The target was YjbN, a dihydrouridine synthase TIM-barrel protein from Gammaproteobacteria, and the sequence used may represent only one domain. Its binding site comprised a loop and a largely acidic helical surface bearing exposed isoleucines.

Target sequence: MKFQNPVKKFKGDLEAKIRESAINAARSRIILSGLKPENLDPEELEIIVREEEDKIRSRIKEKGLFALAAALGLGWWI

Starting nanobody (VHH): EVQVVESGGGLVQPGGSLRLSCAASGFGNGFSRSWMAWYRQAPGNQHERVAIISPTGKTNYRDSVKGRFTISRDNAKNTGYLQMNSLKSEDTAVYYCATSRPGGTLSNRENLYWGQGTQVTVSS

Backbone model:
């Protein structure tokens, strides 16, 4: 019995939370467009979820950049 | 009037390459909000979808063409592309470009704008 690598498990949990949030955002986007998610082509739906995942990852990266700028004392332009 | 026209088909040997183009007109500014897909039909078969591309450029491929075909788009030119590499005899088919309405979906094939098709023949 091998224990799971703690860093690998943490990354897996983060990716799962990103995907859960992206699925919810994708469903909201589809509904606001006047469509039903259940009626969409599965390949299209997967692409929409991936688009929402990328938005979430970009926001995470941007918050990291703000934290780096604050650590370097550049907060006046934050 | 929205129109879609394919080009770039031809006869090619196995292992060869072709680049198909899908020229869209009549969308105004809407092509950049439309999905695009390439379908193909061999004699005796139903249409099968080989690749799709979202308005923002994300793609999905049929397993049998992954790594060999690349779908792309140039929204400034209202044009989509299918780069077909390492062609095999089973890739022989009429290839069709289809686009969604702006803001639409690929889910109902009757609501897509279709071209008339371009023949691709892979034979030695």
């Amino acid at each position: 019995m091998k224990f799971q690598n703690p860093v690998k498990k943490f990354k897996g949990d983060l990716e799962a939370k990103i995907r859960e949030s992206a699925i919810n955002a994708a469903r909201s986007r589809i509904i606001l467009s006047g469509l039903k998610p259940e009626n969409l082509d599965p390949e299209e739906l997967e692409i929409i979820v991936r688009e929402e995942e990328d938005k979430i990852r970009s926001r995470i990266k941007e918050k990291g950049l703000f934290a780096l700028a604050a650590a370097l004392g550049l907060g006046w332009w934050i | 009037e929205v129109q879609v026209v394919e080009s770039g088909g031809g006869l090619v040997q196995p292992g060869g390459s072709l680049r198909l183009s899908c020229a869209a007109s009549g969308f105004g500014n809407g092509f950049s909000r439309s999905w695009m897909a390439w379908y193909r039909q061999a004699p005796g078969n139903q249409h099968e979808r080989v690749a799709i591309i979202s308005p923002t450029g994300k793609t999905n491929y049929r397993d049998s063409v992954k790594g060999r075909f690349t779908i792309s788009r140039d929204n400034a030119k209202n044009t989509g592309y299918l780069q077909m590499n390492s062609l095999k005899s089973e890739d022989t088919a009429v290839y069709y470009c289809a686009t969604s309405r702006p803001g639409g979906t690929l889910s109902n094939r009757e609501n897509l704008y279709w071209g008339q098709g371009t023949q691709v023949t892979v034979s030695s």

All structures and binding outcomes were computational predictions, not measurements. Numbering ran sequentially along each chain, without an antibody scheme.

Initially, binder Trp35 (CDR1), Ile52 and Asn60 (CDR2) surrounded target Ile47, while framework Arg49 formed salt bridges with target Asp41 and Glu43. CDR2 hydrogen-bonded to target Glu51, and CDR3 to target Glu44.

Upon p.Trp35Tyr, p.Asn60Pro and p.Ser107Arg, the complex was predicted to form less readily than with the starting binder. Binder Ser107 had hydrogen-bonded to target Glu44 and the Asp41 backbone, where arginine may have been too bulky despite its complementary charge. No reliable pose emerged to test this.

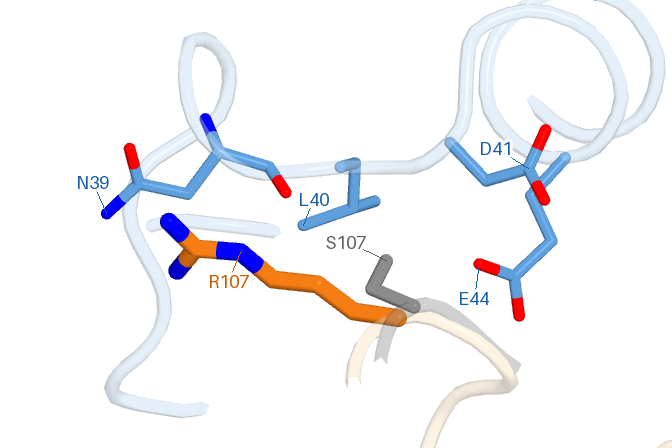
Replacement p.Ser107Arg overlaid on the earlier pose, with the old side chain gray, the new orange, and target Asp41 and Glu44 blue. The close-ups each come from a single predicted structure, whose polar contacts are dashed; only those that persist from model to model count as bonds in the text.

Replacements p.Ile52Val and p.Ser107Val yielded a binder predicted to grip less firmly. Its placement was uncertain, but valine shortened the side chain that had touched target Glu43 and Ile47, and removed the hydroxyl at binder position 107.

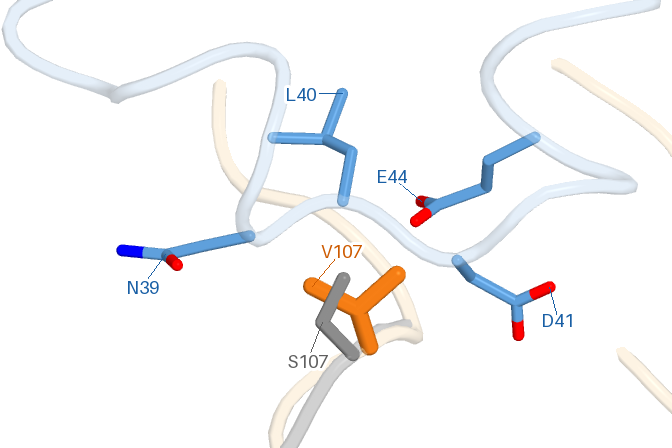
Replacement p.Ser107Val overlaid on the earlier pose, beside target Asp41 and Glu44.

Evaluated next, p.Thr56Ser, p.Lys58Ile and p.Gly103Arg gave a tighter predicted binder, which became the best design so far. Binder Ser56 kept the hydrogen bond to target Glu51, and binder Arg103 made no lasting contact. Binder Ile58 exchanged a salt bridge with target Asp54 for packing against Ile47, suggesting that hydrophobic contact could compensate for a lost charge pair.

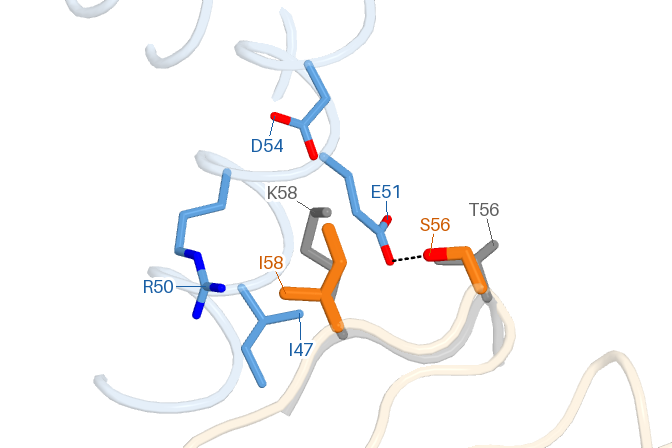
Replacements p.Lys58Ile and p.Thr56Ser beside target Ile47, Glu51 and Asp54.

After p.Asn60Ala and p.Ser107Gly, predicted affinity fell sharply. The new contacts were unresolved, but the replacements removed an amide that had lain against target Glu43 and Ile47 and a hydroxyl directed at Glu44.

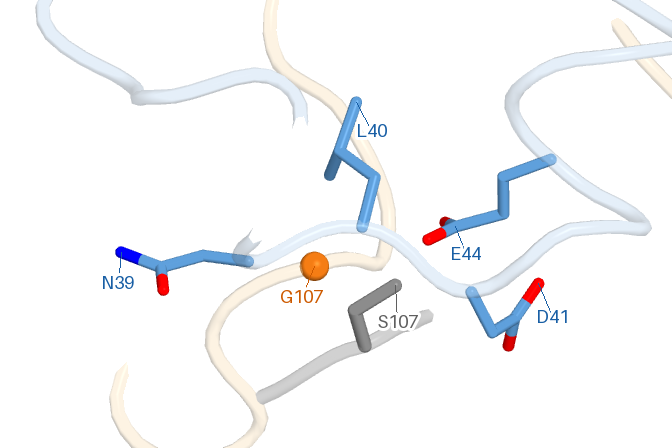
Replacement p.Ser107Gly beside target Asp41 and Glu44.

With p.Ile58Glu and p.Thr59Phe, the modelled complex formed less readily. No dependable geometry was obtained, although a carboxylate at binder position 58 would plausibly suit neither target Ile47 nor the acidic Glu51.

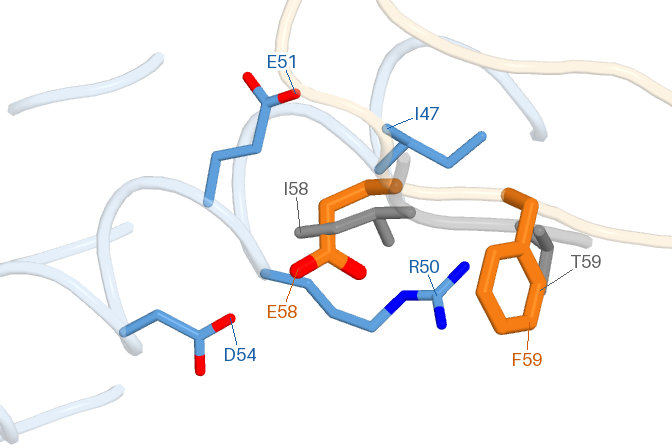
Replacements p.Ile58Glu and p.Thr59Phe beside target Ile47, Arg50 and Glu51.

Combining p.Asn60Asp and p.Ser107Ala yielded a far weaker predicted grip. The binder could not be placed with confidence. Aspartate may have been repelled by target Glu43, while alanine lacked the hydroxyl that had bonded to Glu44.

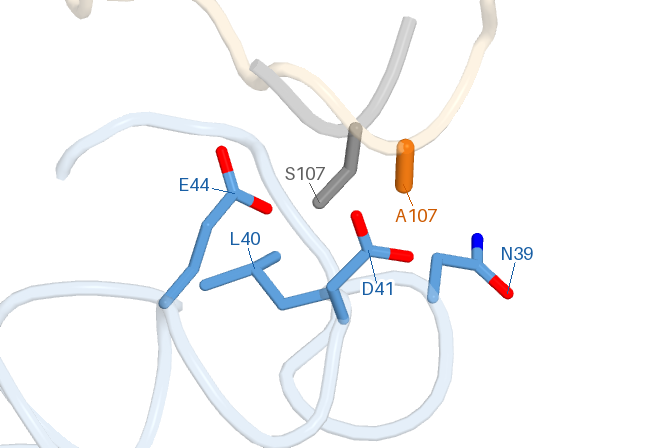
Replacement p.Ser107Ala beside target Asp41 and Glu44.

The design carrying p.Ser56Lys and p.Ile58Tyr was computed to bind more tightly and was carried forward. Binder Tyr58 retained packing against target Ile47, Arg50 and Glu51, and also reached Asp54 with a hydrogen bond. Its broad ring and polar tip probably outweighed any cost of binder Lys56, which gave up the hydrogen bond to target Glu51 and approached the like-charged Lys55.

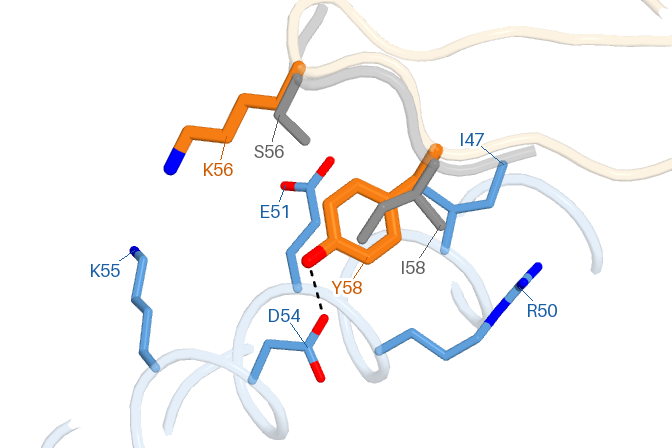
Replacements p.Ile58Tyr and p.Ser56Lys beside target Ile47, Asp54 and Lys55.

After p.Trp35Ala and p.Ser54Trp, the binder showed a large loss in predicted affinity. Alanine removed the ring that had covered target Glu44, Ile47 and Ile48, and tryptophan replaced a small hydrogen-bond partner of Glu51. The resulting arrangement remained uncertain.

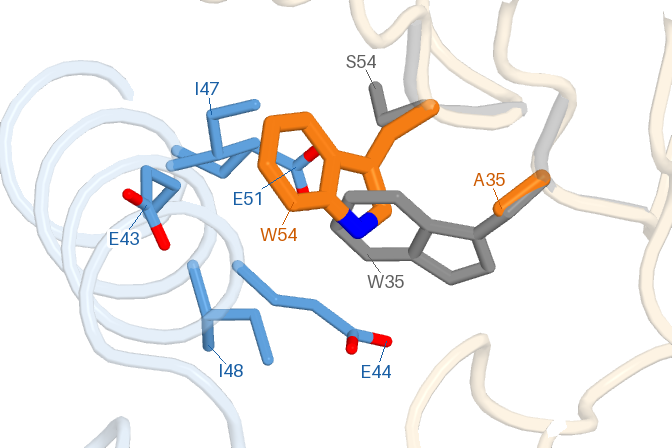
Replacements p.Ser54Trp and p.Trp35Ala overlaid on the earlier pose, beside target Ile47 and Glu51.

Upon p.Lys56Thr, p.Thr105Leu and p.Ser107Ile, the complex was expected to form far less readily. Binder Thr56 recovered the hydrogen bond to target Glu51. The new CDR3 side chains packed against the target loop but lost the hydrogen bonds to Glu44 and the Asp41 backbone, suggesting that nonpolar contact was a poor substitute here.

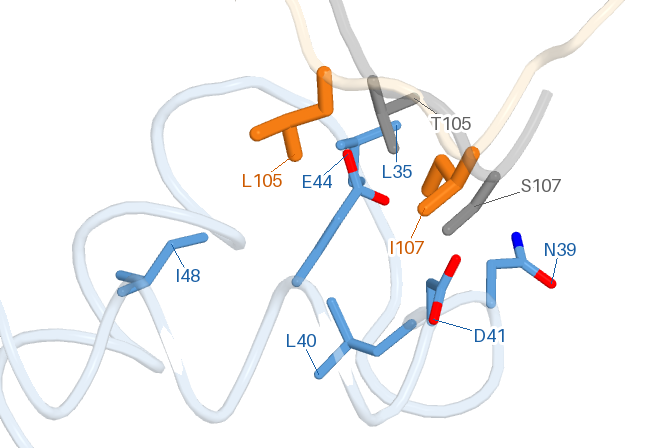
Replacements p.Ser107Ile and p.Thr105Leu beside target Leu35, Leu40 and Glu44.

Replacements p.Ile52Thr and p.Gly104Leu produced a binder predicted to hold much less firmly. No trustworthy pose resulted. Threonine offered less hydrophobic surface to target Ile47, and replacing glycine may have strained CDR3.

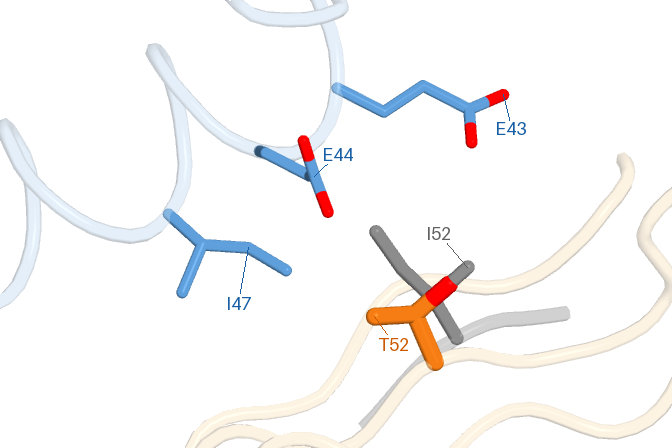
Replacement p.Ile52Thr beside target Glu43 and Ile47.

When p.Asn108Ile and p.Arg109Lys were evaluated, predicted binding was far looser. Neither original residue had contacted the target consistently. Binder Ile108 gained a backbone hydrogen bond to target Glu44 and binder Lys109 grazed the site, but binder Ser107 lost its backbone bond to that glutamate. Binder Ile52 and Asn60 also lost some packing, so the disturbance apparently spread.

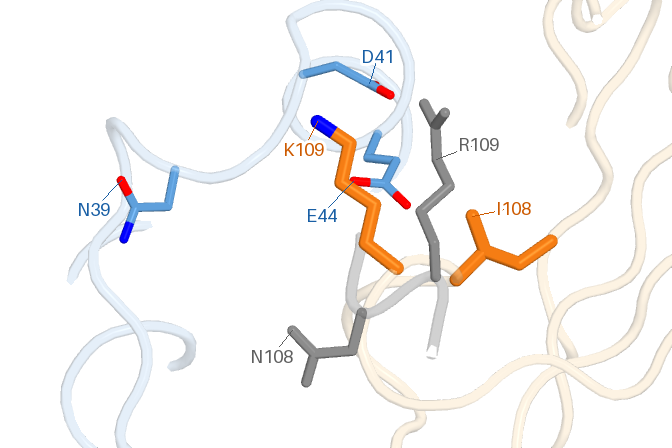
Replacements p.Arg109Lys and p.Asn108Ile near target Asp41 and Glu44, with the old binder overlaid on the new pose.

Following p.Trp35His and p.Tyr58Ile, computed affinity dropped steeply. The contacts could not be established, but both replacements removed large aromatic surfaces that had rested on target Ile47.

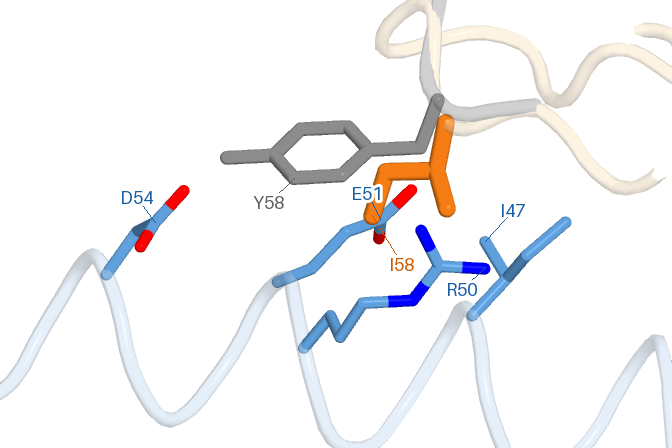
Replacement p.Tyr58Ile overlaid on the earlier pose, beside target Ile47 and Asp54.

With p.Thr105His and p.Arg109Asn, the modelled complex formed much less readily. Binder Thr105 had touched target Leu35 and hydrogen-bonded to Glu44. Histidine may have fitted that space poorly, although no convincing structure was available to show it.

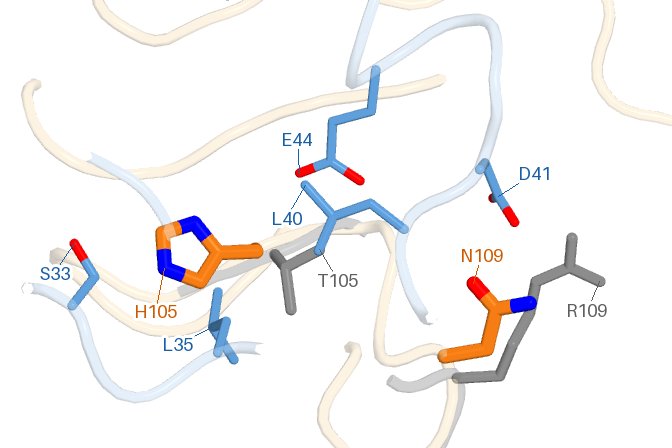
Replacements p.Thr105His and p.Arg109Asn overlaid on the earlier pose, beside target Leu35 and Glu44.

Introducing p.Ser54Ile and p.Thr59Gln greatly weakened the predicted grip and left the pose in doubt. Isoleucine could not reproduce serine's hydrogen bond to target Glu51. Binder Thr59 had engaged target Arg50 through its backbone, so its side chain's role was unclear.

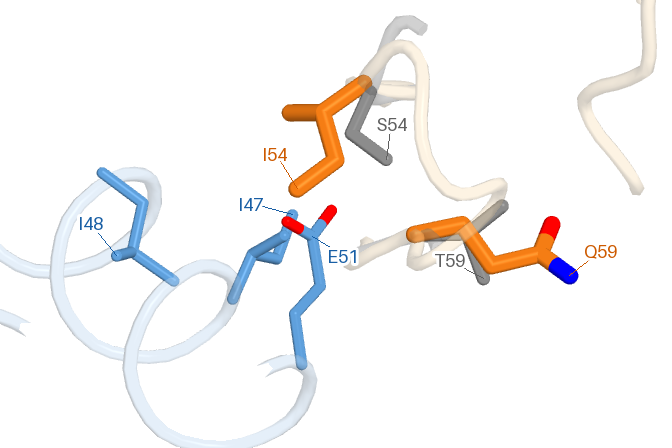
Replacements p.Ser54Ile and p.Thr59Gln overlaid on the earlier pose, beside target Ile47 and Glu51.

The design with p.Ile52Val, p.Asn60Asp and p.Ser107Phe was a far looser predicted binder. It docked differently, with binder Phe107 against target Arg29, Ile30, Ser33, Leu35 and Ile48, while binder positions 52 and 60 left target Glu43 and Ile47. The new packing apparently did not repay these losses.

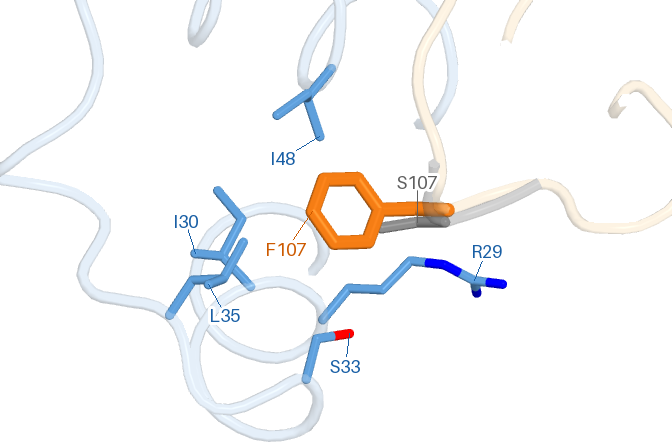
Replacement p.Ser107Phe near target Arg29, Ile30 and Leu35, with the old binder overlaid on the new pose.

After p.Arg103Gly and p.Leu106Ile, the binder gained predicted affinity and became the best design so far. Binder position 103 still lacked a steady partner. Binder Ile106 kept the backbone hydrogen bond to target Glu44 and added packing against it, while binder Ser107 gained packing against target Asp41. Either replacement may have helped CDR3 settle.

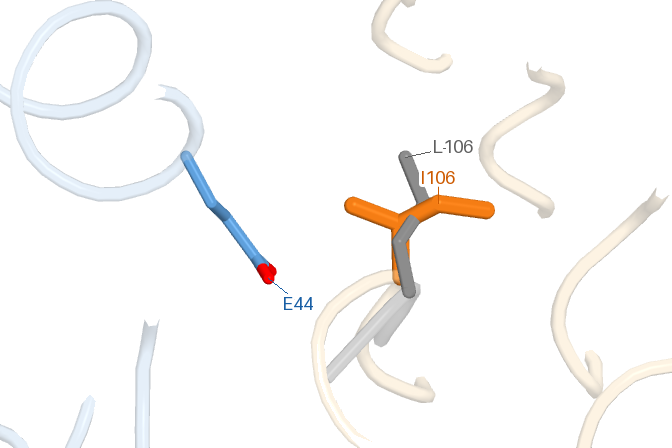
Replacement p.Leu106Ile beside target Glu44.

Upon p.Thr59Met and p.Gly104Tyr, the complex was predicted to form far less readily. Binder Met59 preserved the backbone bond to target Arg50, but the tyrosine found no stable contact. Binder Ile106 lost its bond to target Glu44, and binder Ile52 its packing against target Glu43, perhaps because CDR3 needed glycine's flexibility to seat the binder.

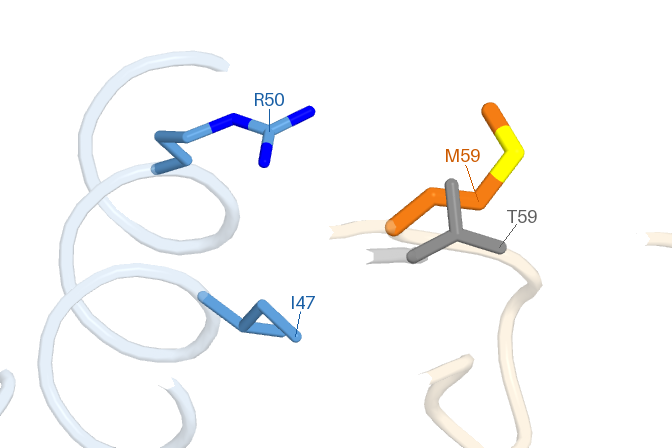
Replacement p.Thr59Met beside target Ile47 and Arg50.

Replacements p.Trp35Arg and p.Gly104Arg yielded a binder expected to grip far less firmly. Binder Arg35 formed salt bridges with target Glu44 and Glu51, but abandoned Ile47 and Ile48 and approached the positive Arg29. Binder Arg104 only brushed the surface. Charge pairing seemed unable to replace aromatic packing.

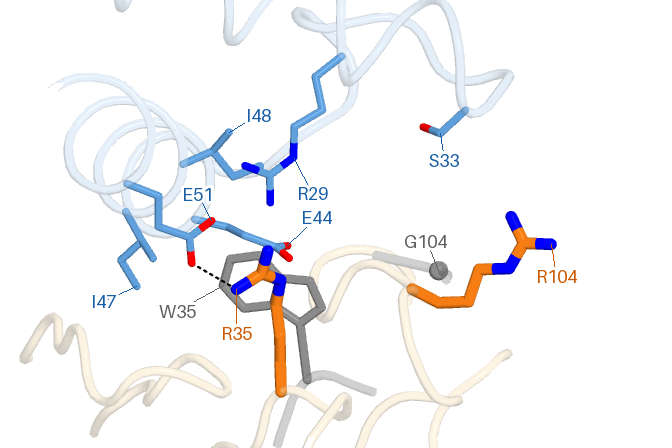
Replacements p.Trp35Arg and p.Gly104Arg beside target Arg29, Glu44 and Glu51.

The best design overall carried p.Thr56Lys, p.Lys58Tyr and p.Leu106Ile relative to the start. It was predicted to bind far better than that sequence, through a confidently modelled interface.

Final sequence: EVQVVESGGGLVQPGGSLRLSCAASGFGNGFSRSWMAWYRQAPGNQHERVAIISPKGYTNYRDSVKGRFTISRDNAKNTGYLQMNSLKSEDTAVYYCATSRPGGTISNRENLYWGQGTQVTVSS

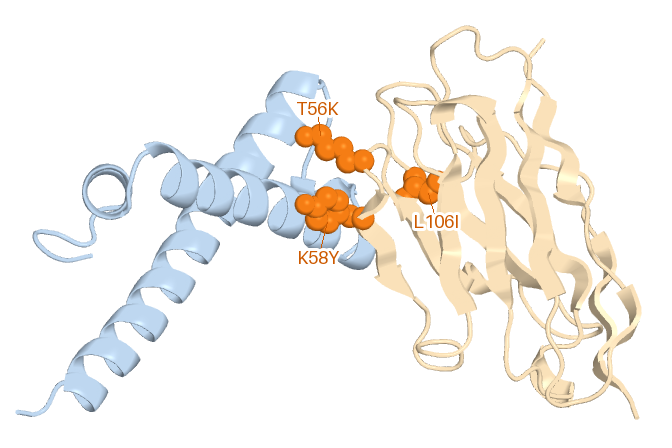
The final complex, with the target pale blue, the binder pale orange and side chains differing from the start as orange spheres.

Overall, the predictions favored hydrophobic cover for target Ile47 and Ile48, bordered by polar partners for the acidic residues. On the binder, this meant tryptophan at 35, isoleucine at 52, neutral asparagine at 60, and a tyrosine at 58 able to reach target Asp54. Small hydroxyl side chains were favored at binder position 54, facing target Glu51, and at 105 and 107, which joined binder Ile106 around target Glu44. Binder Arg49 supplied salt bridges but was never varied, whereas position 56 accommodated several polar residues.

The predictions disfavored designs that replaced binder Trp35 or Ser107, enlarged Gly104, placed acids at 58 or 60, or altered Thr59, Asn108 or Arg109. Because replacements were always made in combination, each of these preferences remained an inference.